Replacements in an antibody Fv designed against a hydrogenase maturation protease

Target, a hydrogenase maturation protease from Pseudomonadota: MDQALAREVVVFGIGNPSRGDDALGHLLLQRLEEARLPGIATVEDFQLQIEHAIDLQGRSLALFIDAGQGTPAPFSFEPVRPRFNPAHTSHALSPGDVLAVYAQALGQVPPPAYVLCLRGQCFELGEGLSPAALAHLDAAWTFLAELCRLPDAEAWGRRRTLPGFPLPS

Starting Fv, with VH and VL each numbered sequentially: VH: QVQLVQSGAEVKKPGASVKLSCKASGYTVSSLDINWVRQAPGQGLEWIGRIIPALKIASYAQKFQGRATLTADESTSTAYMELSSLRSEDTAVYFCARFPTRTSLGRETYWGQGTLVTVSS VL: DIQMTQSPSSLSASVGDRVTITCRASQSKDVIVNWYQQKPGKAPKLLIYATSLLKSGVPSRFSGSGSGTDFTLTISSLQPEDFATYYCQQYHNSIYTFGQGTKVEIK

The predicted pose of the binder on its target:
Amino acid sequence: MDQALAREVVVFGIGNPSRGDDALGHLLLQRLEEARLPGIATVEDFQLQIEHAIDLQGRSLALFIDAGQGTPAPFSFEPVRPRFNPAHTSHALSPGDVLAVYAQALGQVPPPAYVLCLRGQCFELGEGLSPAALAHLDAAWTFLAELCRLPDAEAWGRRRTLPGFPLPS
Amino acid sequence: QVQLVQSGAEVKKPGASVKLSCKASGYTVSSLDINWVRQAPGQGLEWIGRIIPALKIASYAQKFQGRATLTADESTSTAYMELSSLRSEDTAVYFCARFPTRTSLGRETYWGQGTLVTVSS
Amino acid sequence: DIQMTQSPSSLSASVGDRVTITCRASQSKDVIVNWYQQKPGKAPKLLIYATSLLKSGVPSRFSGSGSGTDFTLTISSLQPEDFATYYCQQYHNSIYTFGQGTKVEIK
């Protein structure tokens, strides 16, 4: 299609590719971009910033791809809600913080949002990808491709994972 | 084809305030994040703050918190920077600028021509 | 605010020399680093954005690299038009900071 349909879904790939398994979000986003799926907008950054709230405008769904050491292997997929935290911090924003910025700044309900967090082991500066991370990336890609075939908030809600539970088949 | 056109030079006394303007032509200001940077004679670049008009959020360097105020008027496509309690060390050229971002706001960069503010007794 | 310590503050070099300018961030954060060139009486000109990406129209002799706290601008073969002051700029969590600048002078 020469003219893209409205990009209903925005997918954020978050992480520093120079910090070992923190590259997983970037790598998964790269696979998504290479698939050239219609209706998908992608945003890549080392970490979330307040201006990312602009990327939520006009979307029907949002996905945040991240990596973590405490995440059940191979990954978790969970809804995220706006986080209206009164405590000030200079740390990087969470997905919930970005949703809250959207809600507060624009006076509108943000799109339904999910976090796809890949299990990582090594996050040291200068480290390459750990061996297990490749398997987790492959599993997450299969899952993400299935999500994007039906980009619907109710359908995504049925795919949520629980801590320590295997994904539905 | 975006241009950032700044207001003219100002001469102020210590203790006064100054309000500088930065008009975006060929573009709506709500589609930009606008930064303010100053450069004292013979000195380096110093970031003052940024406003994101679409979100109505301004952020400030710690040094300028409480003295600088950033605003924007979408109807005139103009951003403003007000600096209060002026001192002689505030003498500088003040730039408005757009820096490259990794968001949908885009990677285009633009600098205004600069506005000289002179603070002298 | 993350401080950027730029070094050297000045250097002298000859046409054709390889020039390296460094910036060090005060905290180990995932900062984005841009590099600017400024000539007297002019606004700064962007050379490198997002640490290593060359701005369109900038000669390929300019390159950027780095991660963590250490960032580098390299000019592979200095040209007469490259005598200027160079600034690094970081971005993290809504705050920008410039380095102090490096003046590159002809030897």

All structures and effects described here were predicted computationally, and none was measured.

Mutant 1. VH T103M replaced a CDR-H3 threonine that lay against target E51. The predicted effect was neutral, and the parent was kept. In a shifted pose, methionine reached target P17, H26 and E44 to F46, but VL D30 left target N16, so gains and losses may have cancelled.

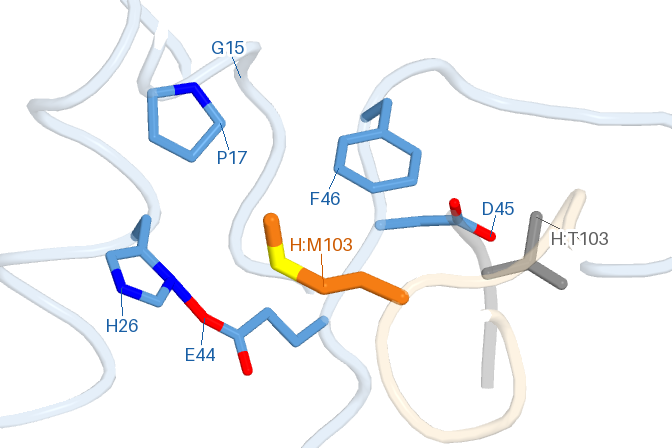
VH T103M near target P17, H26 and F46, with the old binder superposed on the new pose (old side chain gray, new orange, target blue). Throughout, dashed lines are the polar contacts of just the one model drawn; the text counts only contacts that most of the models share.

Mutant 2. VL D30N and I32K altered CDR-L1. D30 had contacted target N16 and formed a salt bridge with R19, close to the acidic D22; I32 had grazed target D45. The pair was predicted to be neutral and was dropped. Both new residues touched target F46, and lysine paired with D45, perhaps compensating for the lost R19 bridge.

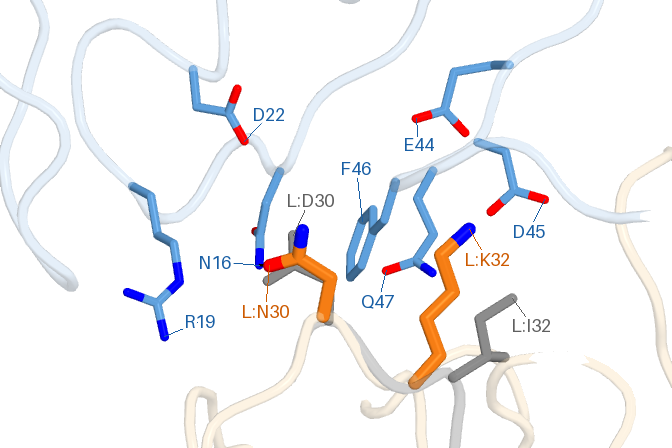
VL D30N and I32K with target N16, R19, D45 and F46.

Mutant 3. VH L32R (CDR-H1) replaced a leucine without stable target contact, and VL H92Y (CDR-L3) a histidine hydrogen-bonded to target Q47. This mutant outperformed the parent in silico and succeeded it. The pose moved, placing tyrosine against target Q47 and H91 and arginine just within reach of target E51 and D55. Aromatic packing and charge complementarity could each have helped, but were not separated.

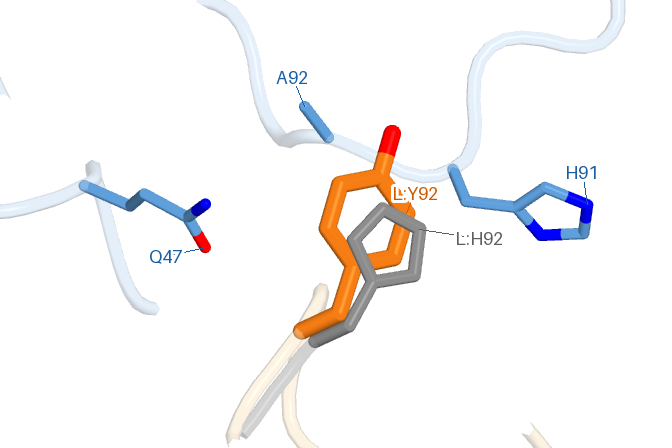
VL H92Y with target Q47, H91 and A92, the old binder superposed on the new pose.

Mutant 4. VL S52V changed a CDR-L2 serine that only brushed target S18. It was predicted to be tolerated but was not adopted. Valine made equally marginal contact, suggesting that little depended on this side chain.

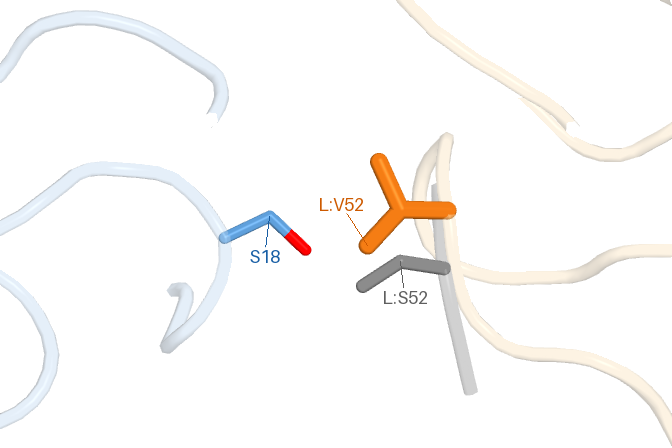
VL S52V beside target S18.

Mutant 5. VH L55P was combined with VL S52N. The CDR-H2 leucine had nestled among target I50, A53, I54, A105 and L106, while the serine had skimmed target S18. The predicted effect was strongly negative, and the parent stood. Asparagine hydrogen-bonded to S18, but proline retained only I54. Lost hydrophobic packing was the likelier cause, although neither replacement was tested alone.

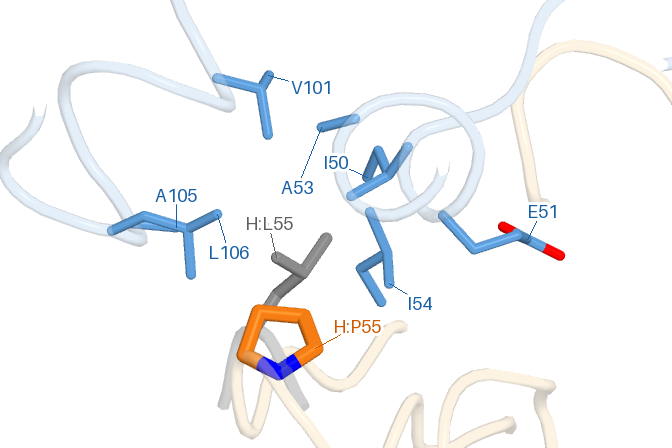
VH L55P with target I50, A53, I54, A105 and L106.

Mutant 6. VH A54F enlarged a CDR-H2 alanine resting on target I54. It underperformed in silico and was discarded. The ring added contacts with target Q57 and L106, which did not explain the decline; its bulk may have been awkward beside the helix.

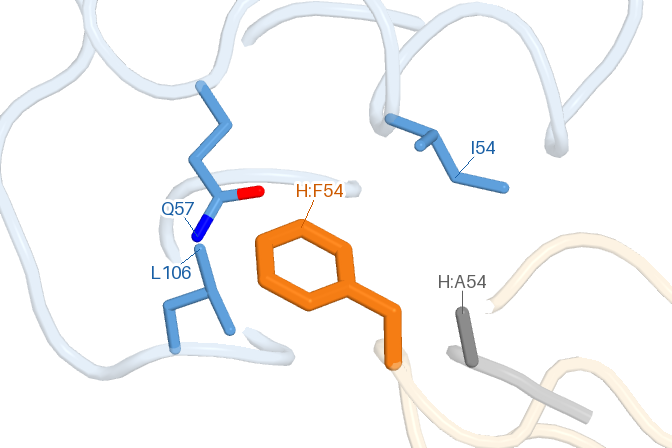
VH A54F with target I54, Q57 and L106.

Mutant 7. VH L55F replaced the leucine in the hydrophobic patch around target I54, and VL V31A shortened a CDR-L1 valine at the fringe of target R19. The pair was predicted to be severely damaging and was rejected. No reliable complex was obtained. The rigid ring may have fitted the patch poorly, though a contribution from V31A was not excluded.

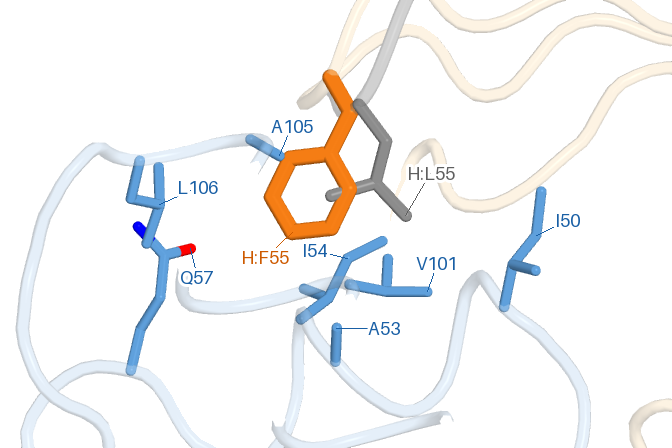
VH L55F with target I50, I54, A105 and L106.

Mutant 8. VH R32E reversed the charge of a residue loosely touching target E51 and D55. It was predicted to be deleterious, so arginine stayed. Glutamate made no lasting contact, probably because the acidic pair repelled it. A new salt bridge from VH R102 to target D55 apparently did not compensate.

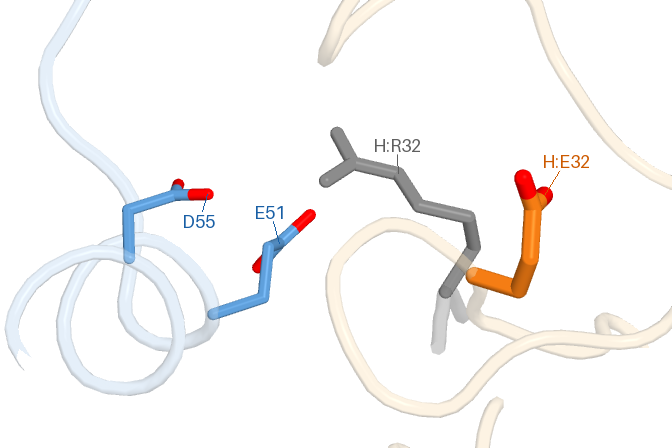
VH R32E with target E51 and D55.

Mutant 9. VL T51V replaced a CDR-L2 threonine with no persistent target contact. The predicted effect was neutral, leaving the parent unchanged. Valine touched target L125, but this loop contact seemed to add little.

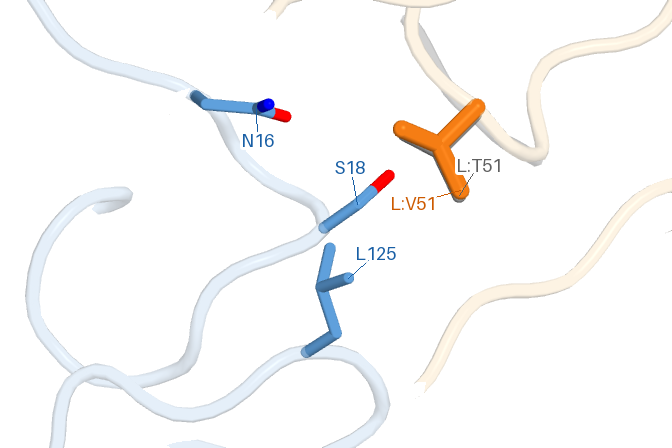
VL T51V with target N16, S18 and L125.

Mutant 10. VH L55H replaced only the leucine lying against target I50, A53, I54, A105 and L106. The mutant underperformed markedly in silico and was set aside. Its placement on the target was uncertain. Together with the proline and phenylalanine mutants, this suggested that the patch required leucine's aliphatic shape as well as its hydrophobicity.

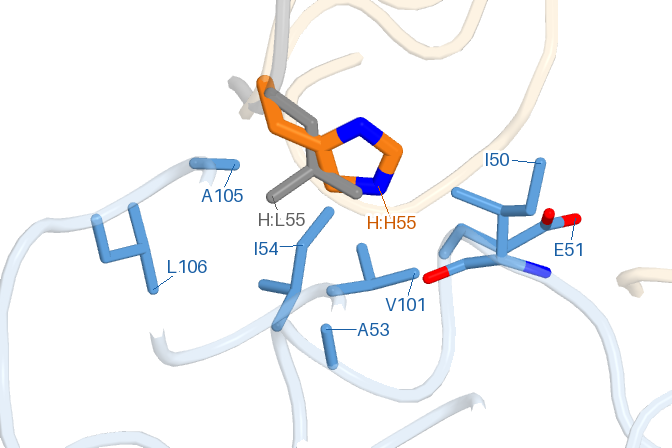
VH L55H, superposed on the parent's pose, with target I50, I54, A105 and L106.

Mutant 11. VH S104I (CDR-H3) and VL T51Q replaced two residues that lacked stable target contacts in this parent. They were predicted to be tolerated and were not retained. Isoleucine met target P17, H26 and F46, whereas glutamine found no partner. As with VH T103M, covering this surface brought no evident advantage.

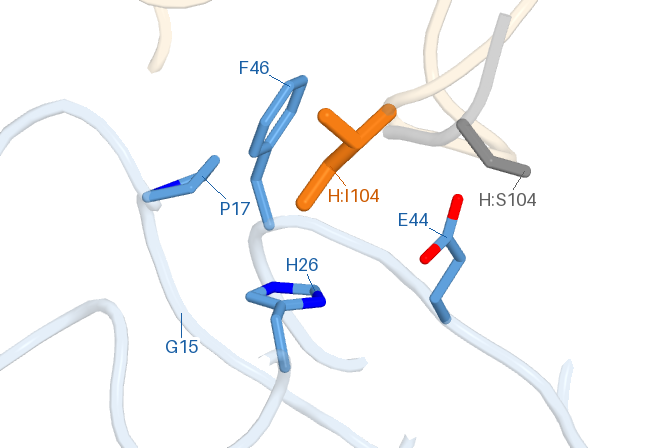
VH S104I with target P17, H26 and F46.

Mutant 12. VL I32E introduced an acid where isoleucine leaned on target F46. The predicted effect was neutral, and the parent remained. Glutamate still lay against F46, while a pose shift exchanged other contacts, including those of VL N93 with target H91. The position appeared permissive toward charge.

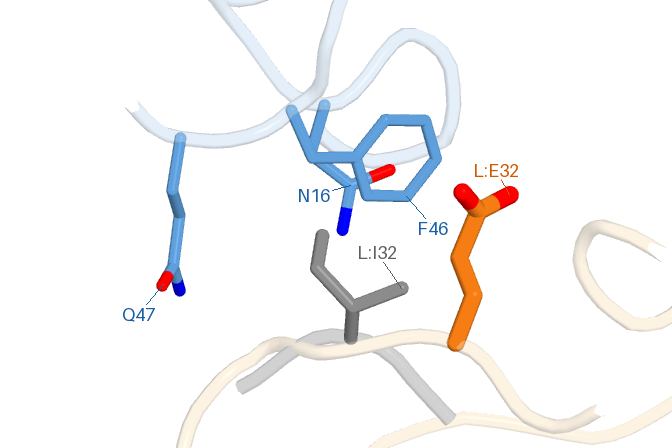
VL I32E with target N16, F46 and Q47.

Mutant 13. VH I52Y replaced a CDR-H2 isoleucine in contact with target I50 and E51. It was predicted to be deleterious and went no further. Tyrosine touched the same residues, so the contacts offered no explanation; a compact side chain may simply have fitted better.

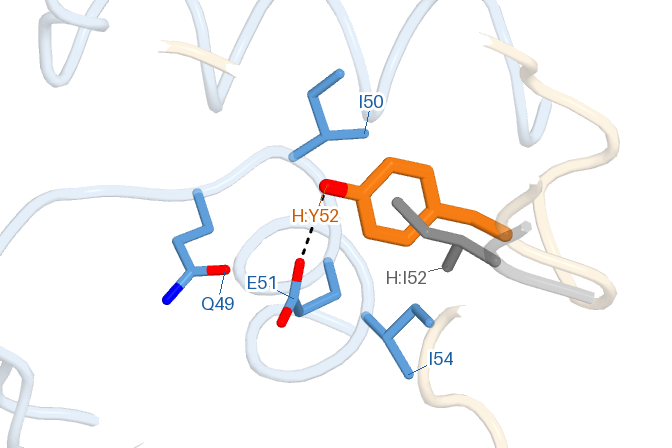
VH I52Y with target Q49, I50, E51 and I54.

Mutant 14. VL A50V enlarged a CDR-L2 alanine adjoining target F46. It matched the parent in silico and was not carried forward. Valine kept the same partner, suggesting that the extra methyl groups fitted without adding much.

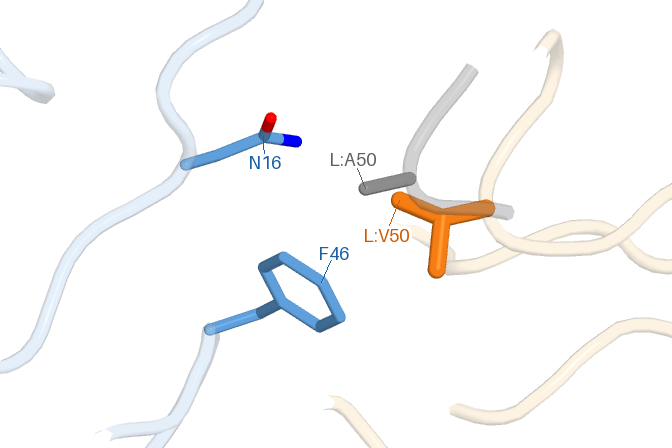
VL A50V with target N16 and F46.

Mutant 15. VL D30V was paired with VL T51H. The aspartate had formed a salt bridge with target R19, near D22, and hydrogen-bonded through its backbone to target Q47; the threonine had no steady partner. The pair was predicted to be neutral, so the parent was kept. Valine lost these contacts, and histidine only grazed target N16 and L125. Relief of repulsion from D22 may have offset the lost bridge.

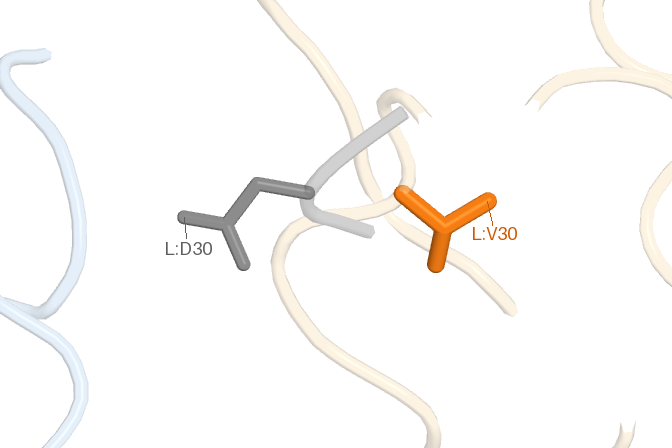
VL D30V, the old binder superposed on the new pose, with no target residue near enough to draw.

Mutant 16. VL Y91L replaced a CDR-L3 tyrosine that lay against and hydrogen-bonded to target Q49. It was predicted to be beneficial and became the parent. Leucine touched target Q47 and Q49 only lightly, and VL D30 no longer sat near target D22. The contacts did not clearly explain the gain; a smaller residue may have let neighboring loops settle.

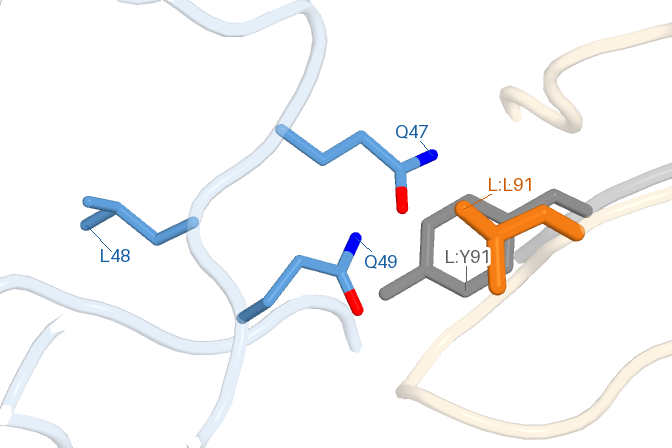
VL Y91L with target Q47, L48 and Q49.

The best design overall carried VH L32R, VL Y91L and VL H92Y, and outperformed the starting Fv in silico with a confidently modelled interface: VH: QVQLVQSGAEVKKPGASVKLSCKASGYTVSSRDINWVRQAPGQGLEWIGRIIPALKIASYAQKFQGRATLTADESTSTAYMELSSLRSEDTAVYFCARFPTRTSLGRETYWGQGTLVTVSS VL: DIQMTQSPSSLSASVGDRVTITCRASQSKDVIVNWYQQKPGKAPKLLIYATSLLKSGVPSRFSGSGSGTDFTLTISSLQPEDFATYYCQQLYNSIYTFGQGTKVEIK

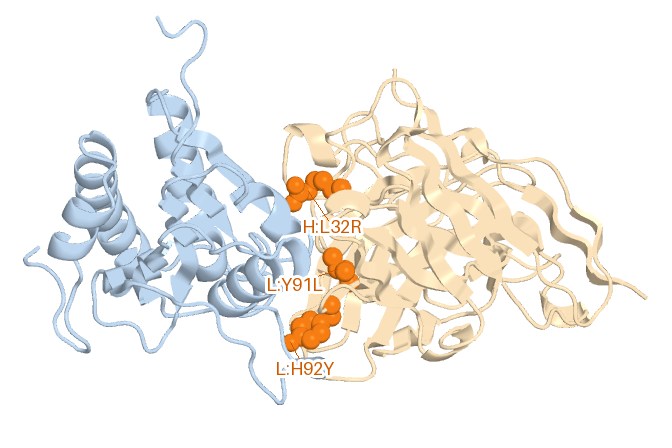
The final complex, with the target pale blue, the Fv pale orange and the replaced side chains as orange spheres.

The predictions favored compact aliphatic CDR-H2 residues on the target's largely helical hydrophobic patch: leucine at VH 55 against I50, A53, I54, A105 and L106, isoleucine at VH 52 and alanine at VH 54. They disfavored aromatic rings at all three positions and proline at VH 55, although the proline and phenylalanine there came with second replacements.

The target's acidic residues favored positive partners. In the final model, VH R50 paired with E51, VH R32 with D55 and VH R102 with E44; an acid at VH 32 was unfavorable. In CDR-L3, the predictions preferred leucine to tyrosine at VL 91. They were also consistent with tyrosine at VL 92, which packed against target H91 and A92 and hydrogen-bonded to that loop's backbone, but was only introduced together with VH R32. The salt bridge to target R19 appeared dispensable, and extra contact near target P17, F46 or L125 gave no predicted advantage.